# Designing a minibinder against a TIGR02293 family antitoxin

The target is a putative toxin-antitoxin system antitoxin component of the TIGR02293 family, from the Bacteroidota/Chlorobiota group.

Target sequence: MSDSFNTENLSGAVQSAARKYEITPNNTLAMVQIAKDGMPASAFAELLHITGLTKDELAAVLGLSYKTVQRYEKENKRFNALNSEQLAKIIALYQKANEIFTDLNAFNRWLRKPAYGLGDQVPVSLLSTSGGIDLIREELIRIEYGALA

Starting binder sequence: SEAEIRVKQLVYRILYRVMFNDEDLDVDKVEKFAKRNGVDPDAVVEQLKKVLAELEGEPGKELSEEEVKEALKKLIAMSYEEKEKTMKRVAELL

Modelled complex:
């Protein structure tokens, strides 16, 4: 039947995914462990739900075709270290965003517009690298603390 | 105080979301956001009103809830360059 959270409540979905994969938003050591273990291909479907990205968009974020992702799912393959870290960092990014925006739909809109603190880059385009995801996280921290830090 | 700092941080976030994420906010939504963050909603609304009055060149004017909503809509409608200048001014006011 339905799980214990509302599917329209993306915050619950993000919290569930973070718990399932043992993700903490500020823990670099956790990211190393996730990369070593590899995330299962099923994590891709969870990220599609959370991010609202199309299957082709999220596959491109990972540097893969969607056909390749489908093969991973069929074969019960785990993502490599770099892709696993990307997926985990994206989940952690959503955990942080939940503290800043009205809701995660608002954050999904923010990701698709030129961003004030990122030199007018559109943040979704930065998801394709671990460093790009880190830049977005740093911008969220600047928004959170503002000029009062 | 720590409470005053948290109020100012939330006002900064609210104005960022309005100007750079086009969020259609009003006093009720601001109060809900403050409550969700464990911050005094009346303090957040009061600080927001002070900043908005300053941005409109009317320091000390007591804004109604309708005037807050209209002020926020004006911020959404600004050009990107105007929003950048305004956000720097917001940081100085807080």
């Amino acid at each position: 039947m339905s799980d214990s959270f509302n599917t329209e409540n993306l915050s619950g979905a993000v919290q569930s995914a973070a718990r399932k994969y043992e993700i903490t938003p500020n823990n670099t050591l956790a990211m190393v462990q996730i990369a070593k273990d590899g995330m299962p291909a099923s994590a891709f479907a969870e990220l599609l739900h959370i991010t609202g990205l199309t299957k082709d968009e999220l596959a491109a974020v990972l540097g893969l075709s969607y056909k390749t992702v489908q093969r991973y799912e069929k074969e019960n393959k785990r993502f490599n270290a770099l892709n696993s870290e990307q997926l985990a960092k994206i989940i952690a990014l959503y955990q942080k965003a939940n503290e800043i925006f009205t809701d995660l739909n608002a954050f999904n809109r923010w990701l698709r517009k030129p961003a004030y603190g990122l030199g007018d880059q559109v943040p979704v385009s930065l998801l394709s690298t671990s460093g790009g995801i880190d830049l977005i996280r740093e911008e969220l921290i600047r928004i959170e603390y503002g000029a009062l830090a | 105080s720590e409470a005053e700092i948290r109020v100012k941080q939330l006002v900064y976030r609210i104005l960022y979301r309005v100007m750079f994420n086009d969020e259609d906010l009003d006093v009720d939504k601001v109060e809900k956001f403050a409550k969700r963050n464990g911050v005094d909603p009346d303090a957040v609304v009061e600080q927001l009103k002070k900043v908005l009055a300053e941005l409109e060149g009317e320091p000390g004017k007591e804004l109604s809830e309708e005037e807050v909503k209209e002020a926020l809509k004006k911020l959404i409608a600004m050009s990107y360059e105007e929003k950048e200048k305004t956000m720097k001014r917001v940081a100085e006011l807080l």

The structures are computed rather than measured, so every effect on binding is a prediction too.

## The first and fifth helices

Problem: The starting binder is the baseline. What does Arg17→Ile, in its first helix, do?

Solution: The predicted effect is positive, and Ile17 joins the baseline. Arginine lies against target Phe101 and Thr102 and hydrogen-bonds to the latter. Isoleucine keeps only the Phe101 contact, where a nonpolar partner may fit better. Nearby, binder Glu23 gains a salt bridge to target Arg109, while binder Asn21 loses some contacts.

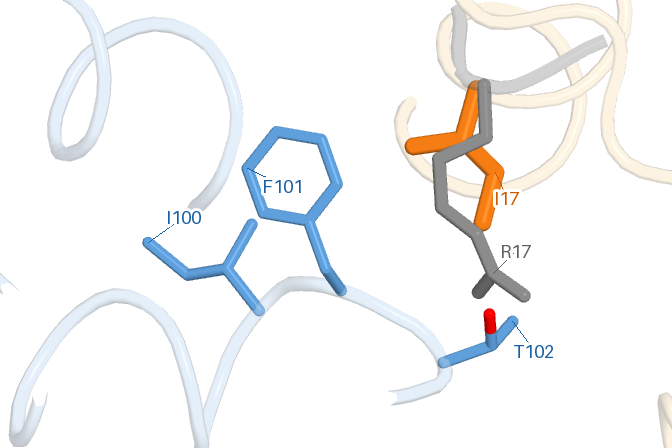
Arg17→Ile, with the old side chain gray, the new one orange, and target Ile100, Phe101 and Thr102 blue. In every panel, a dashed line is a polar contact in that particular model; the text goes by what most predictions agree on, which may be fewer bonds.

Problem: How does Tyr80→Phe fare in the binder's fifth helix?

Solution: The predicted effect is neutral, so Tyr80 stays. Removing the hydroxyl costs a hydrogen bond to target Asp120, but the ring rests against that residue and Tyr116, which may suffice.

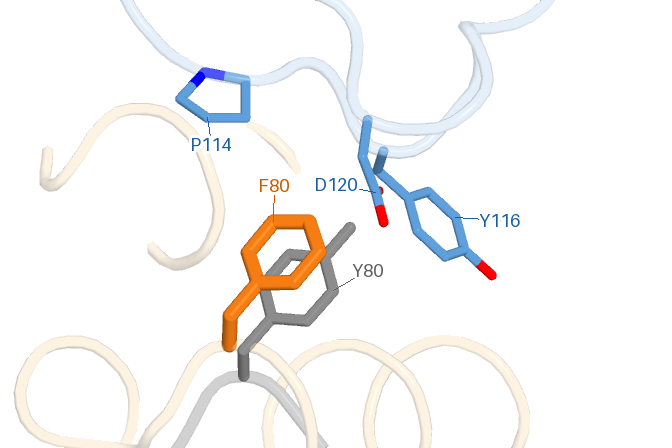
Tyr80→Phe beside target Pro114, Tyr116 and Asp120.

Problem: What follows from Tyr16→Asn in the binder's first helix?

Solution: The predicted effect is strongly negative, and Tyr16 is kept. Tyrosine hydrogen-bonds to target Trp110 and nestles among Trp110, Tyr116 and Ile143. Asparagine only grazes Ile143, probably leaving this hydrophobic patch unfilled.

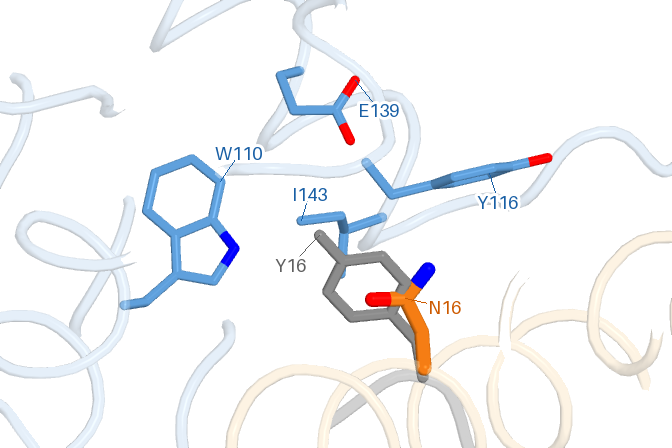
Tyr16→Asn with target Trp110, Tyr116, Glu139 and Ile143.

## The first helix and its adjoining loop

Problem: What happens with Asp24→Phe, in the binder loop after that helix?

Solution: This mutation has a positive predicted effect and enters the baseline. Neither side chain holds a steady contact with the target, so the contacts do not explain the gain.

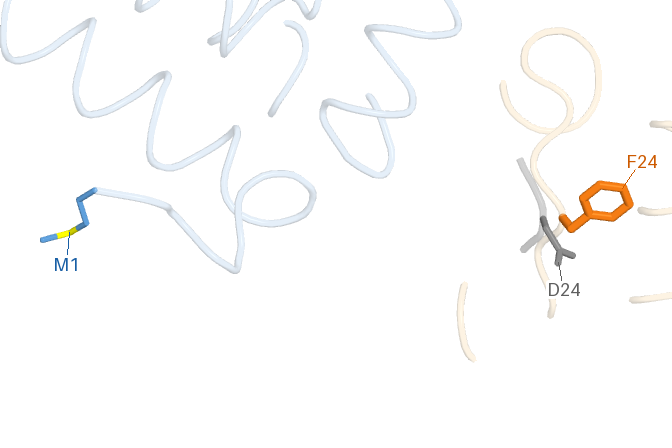
Asp24→Phe with target Met1.

Problem: At the end of the binder's first helix, what does Asn21→Tyr do?

Solution: Its predicted effect is strongly negative, so the baseline stands. Asparagine touches target Trp110 and hydrogen-bonds to Lys113 and the backbone of Ala106 and Trp110. With tyrosine, the binder cannot be placed reliably on the target. The ring may be too bulky, though there is no dependable structure to confirm it.

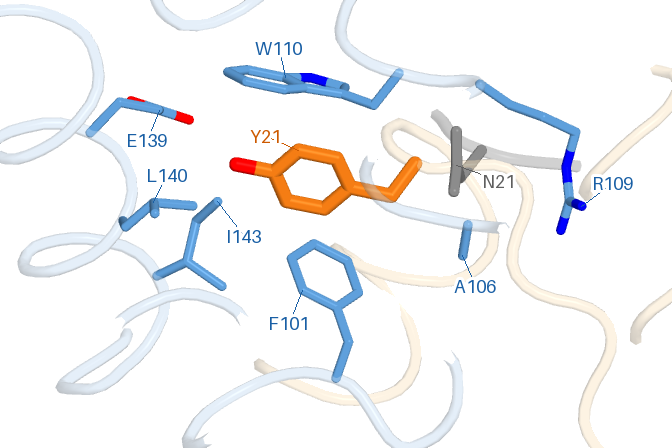
Asn21→Tyr among target residues including Phe101, Ala106, Arg109 and Trp110.

Problem: How does the binder respond to Arg13→Lys in the same helix?

Solution: The predicted effect is large and negative, and Arg13 remains. Arginine hydrogen-bonds to the backbone of target Glu99 and lies against Ile100 and Glu144. Of these, lysine retains only Ile100. Both are positively charged, so arginine's reach and broad guanidinium group probably matter.

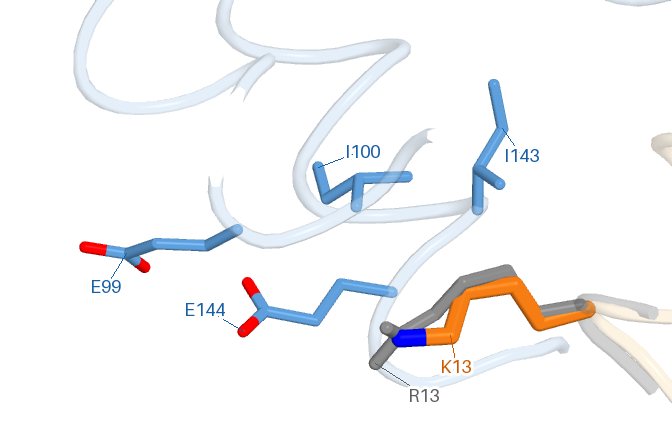
Arg13→Lys with target Glu99, Ile100, Ile143 and Glu144.

Problem: What about Asn21→Met at that binder helix's end?

Solution: Predicted binding hardly changes, and the mutation is not kept. Methionine meets target Phe101, Phe107 and Trp110, and its backbone hydrogen-bonds to Arg109. The new packing may offset the loss of asparagine's hydrogen bonds and of binder Tyr16's contact with target Tyr116.

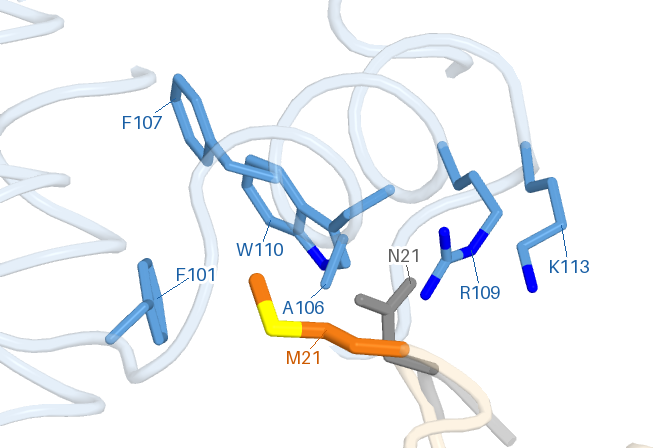
Asn21→Met among target residues including Phe101, Phe107, Arg109 and Trp110.

## Aromatic side chains at the interface

Problem: In the binder's second helix, what comes of Phe33→Asn?

Solution: A strongly negative effect is predicted, so Phe33 stays. Its ring covers target Phe101 and Thr102, whereas asparagine makes no lasting contact. A short polar group seems unable to replace that nonpolar surface.

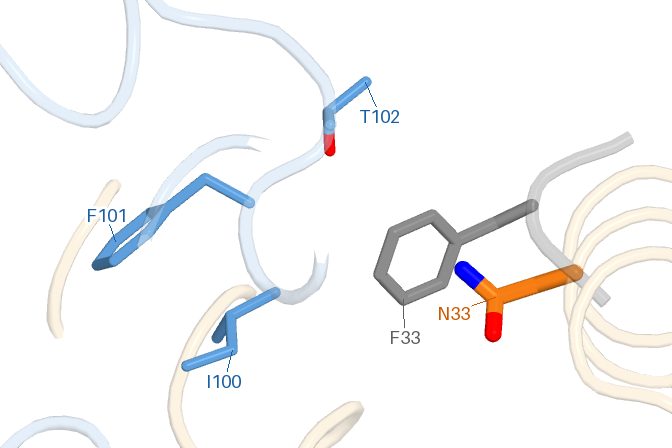
Phe33→Asn beside target Ile100, Phe101 and Thr102.

Problem: What does Tyr16→Phe do in the binder's first helix?

Solution: The predicted effect is strongly negative, and the baseline keeps tyrosine. Phenylalanine touches target Trp110, Tyr116 and Ile143 but cannot hydrogen-bond to Trp110. Binder Asn21 and Glu23 also lose hydrogen bonds. Together with the asparagine design, this suggests the site needs a hydroxyl held out on a ring.

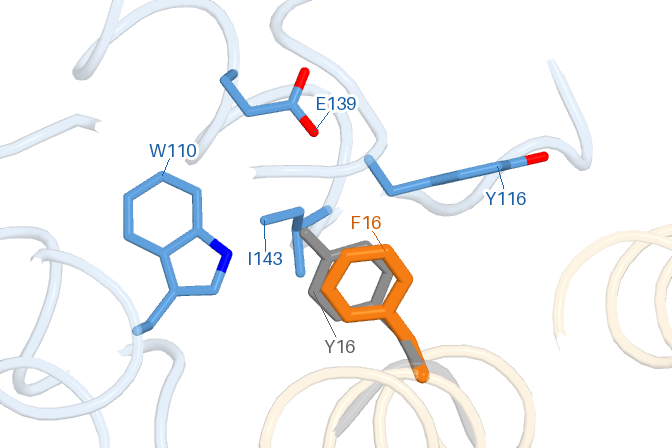
Tyr16→Phe with target Trp110, Tyr116, Glu139 and Ile143.

## Positions across the binder's helices

Problem: How does Ile76→Val fare in the binder's fourth helix?

Solution: The predicted effect is neutral, leaving Ile76 in place. Neither residue steadily touches the target, and the binder apparently tolerates the smaller side chain.

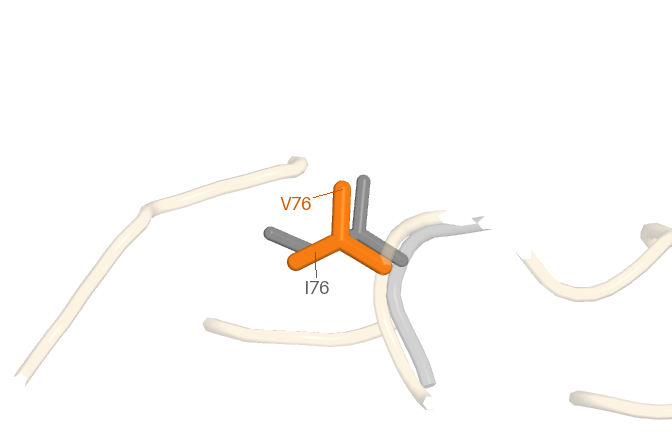
Ile76→Val, with no target residue near enough to draw.

Problem: What results from Asn37→Tyr in the binder's second helix?

Solution: The predicted effect is negative, so Asn37 is retained. Asparagine only brushes target Glu99, while tyrosine presses against it and hydrogen-bonds to its backbone. These added contacts do not account for the decline.

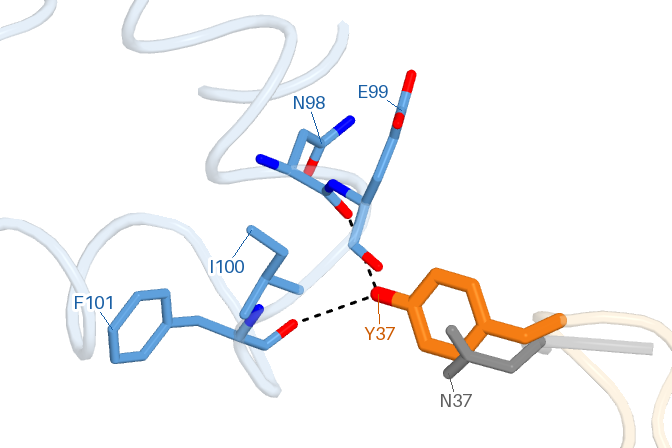
Asn37→Tyr with target Asn98, Glu99, Ile100 and Phe101.

Problem: What does Lys8→Val do, early in the binder's first helix?

Solution: The prediction is essentially unchanged, and Lys8 stays. Either side chain just skims target Leu148, so charge probably matters little here.

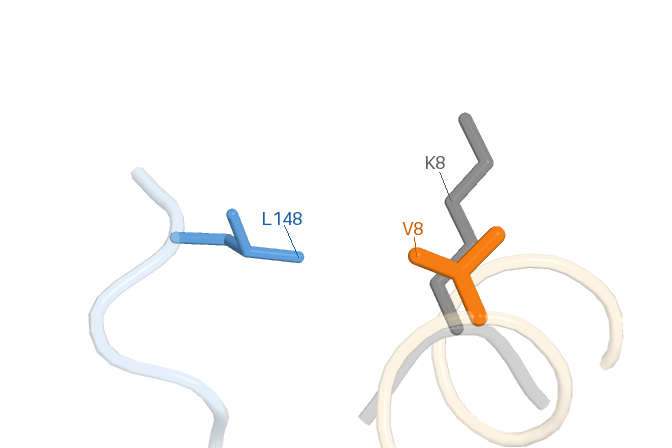
Lys8→Val near target Leu148.

## Around target Phe101 and Tyr116

Problem: What happens with Ile17→His in the binder's first helix?

Solution: Here the predicted effect is negative, and Ile17 remains. Histidine still touches target Phe101 and adds a hydrogen bond to the Ile100 backbone, but binder Phe33 loses its own contact with Phe101. Since arginine and histidine both trail isoleucine, nonpolar packing appears more useful here than hydrogen bonding.

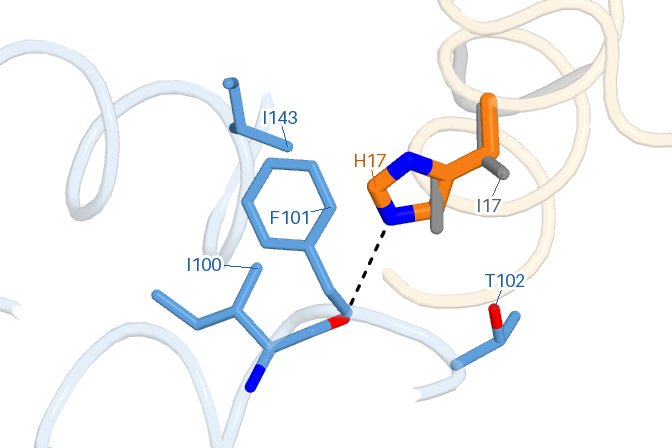
Ile17→His with target Ile100, Phe101, Thr102 and Ile143.

Problem: How does Asn21→Ala fare at the end of that binder helix?

Solution: The predicted effect is strongly positive, and Ala21 joins the baseline. Alanine gives up asparagine's hydrogen bonds, sits against target Phe101 and Ala106, and bonds through its backbone to Arg109. Binder Gln9, Tyr12 and Ile17 gain contacts with target Tyr145, Ala147 and Thr102, respectively. With methionine neutral and tyrosine strongly negative, a small nonpolar residue plausibly lets the whole helix settle better.

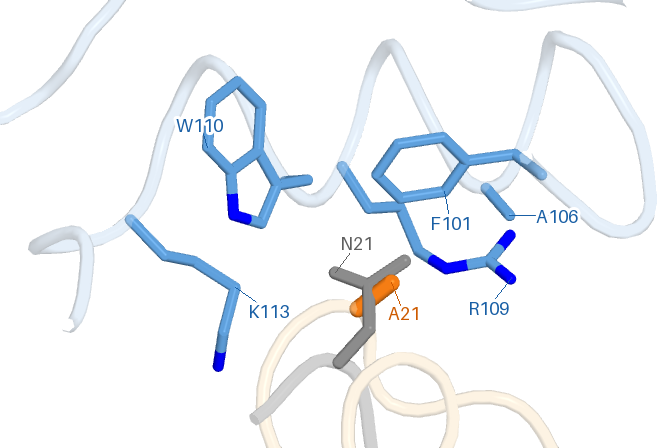
Asn21→Ala among target Phe101, Ala106, Arg109, Trp110 and Lys113.

Problem: On this baseline, what does Tyr80→Phe do in the binder's fifth helix?

Solution: Again the predicted effect is neutral, and Tyr80 stays. Hydrogen bonds to target Asp120 and the Tyr116 backbone disappear, while the ring still meets Pro114 and Asp120. This hydroxyl seems dispensable.

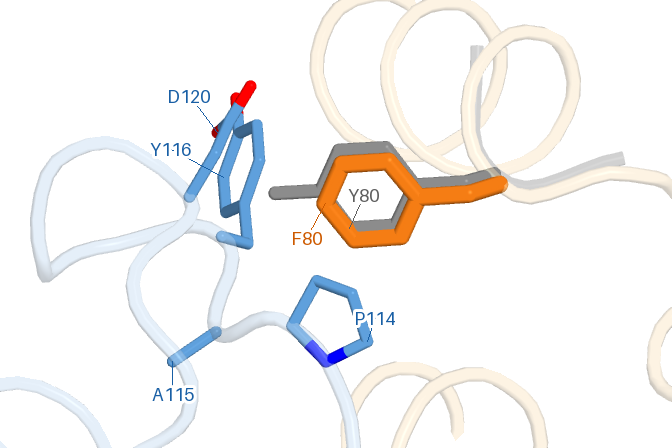
Tyr80→Phe with target Pro114, Ala115, Tyr116 and Asp120.

Problem: What comes of Arg13→Tyr in the binder's first helix?

Solution: This design has a strongly negative predicted effect, so Arg13 is kept. Arginine touches target Ile100 and Glu144 and bonds to the Ile100 backbone. Tyrosine bonds to the backbone from Ile100 to Thr102 and touches Phe101, but leaves Glu144. Binder Gln9 also loses target Tyr145, and binder Phe33 loses target Phe101. Lysine gives up Glu144 too, suggesting that the span from Ile100 to Glu144 matters.

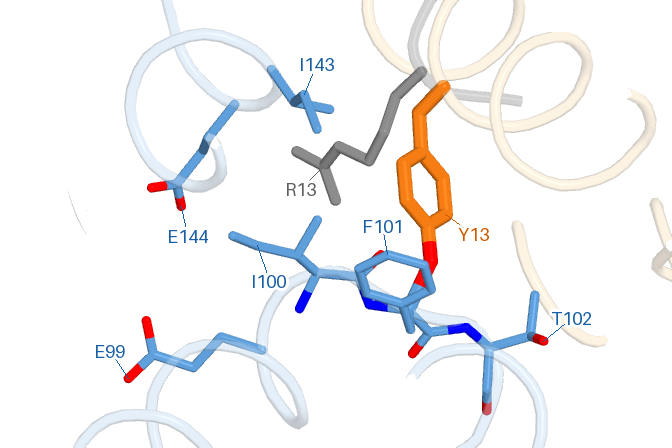
Arg13→Tyr among target residues including Ile100, Phe101, Thr102 and Glu144.

## The whole interface

The best design carries Arg17→Ile, Asp24→Phe and Asn21→Ala. Their combined predicted effect relative to the start is strongly positive, and the interface is modeled with confidence.

Final binder sequence: SEAEIRVKQLVYRILYIVMFADEFLDVDKVEKFAKRNGVDPDAVVEQLKKVLAELEGEPGKELSEEEVKEALKKLIAMSYEEKEKTMKRVAELL

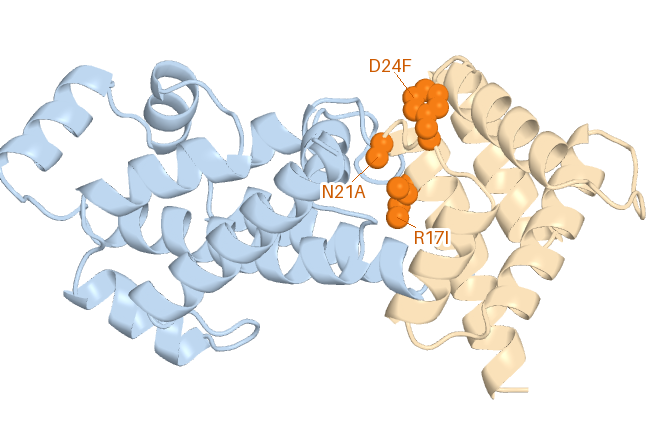
The final complex, with the target pale blue, the binder pale orange, and side chains that differ from the start as orange spheres.

The predictions favor a binder whose first helix carries the interface. On that helix they prefer Arg13 spanning target Ile100 and Glu144, Tyr16 offering both ring and hydroxyl to target Trp110, nonpolar Ile17 against target Phe101, and small Ala21 beside target Phe101 and Ala106.

Elsewhere on the binder, they favor the Phe33 ring over target Phe101 and Thr102, and Phe24 for reasons the contacts leave open. Position 80 accepts tyrosine or phenylalanine, and positions 8 and 76 tolerate valine.

They disfavor lysine or tyrosine at binder position 13, asparagine or phenylalanine at 16, arginine or histidine at 17, tyrosine at 21 or 37, and asparagine at 33. Extra hydrogen bonds alone do not ensure better predicted binding: the side chain's size and shape also have to suit the site.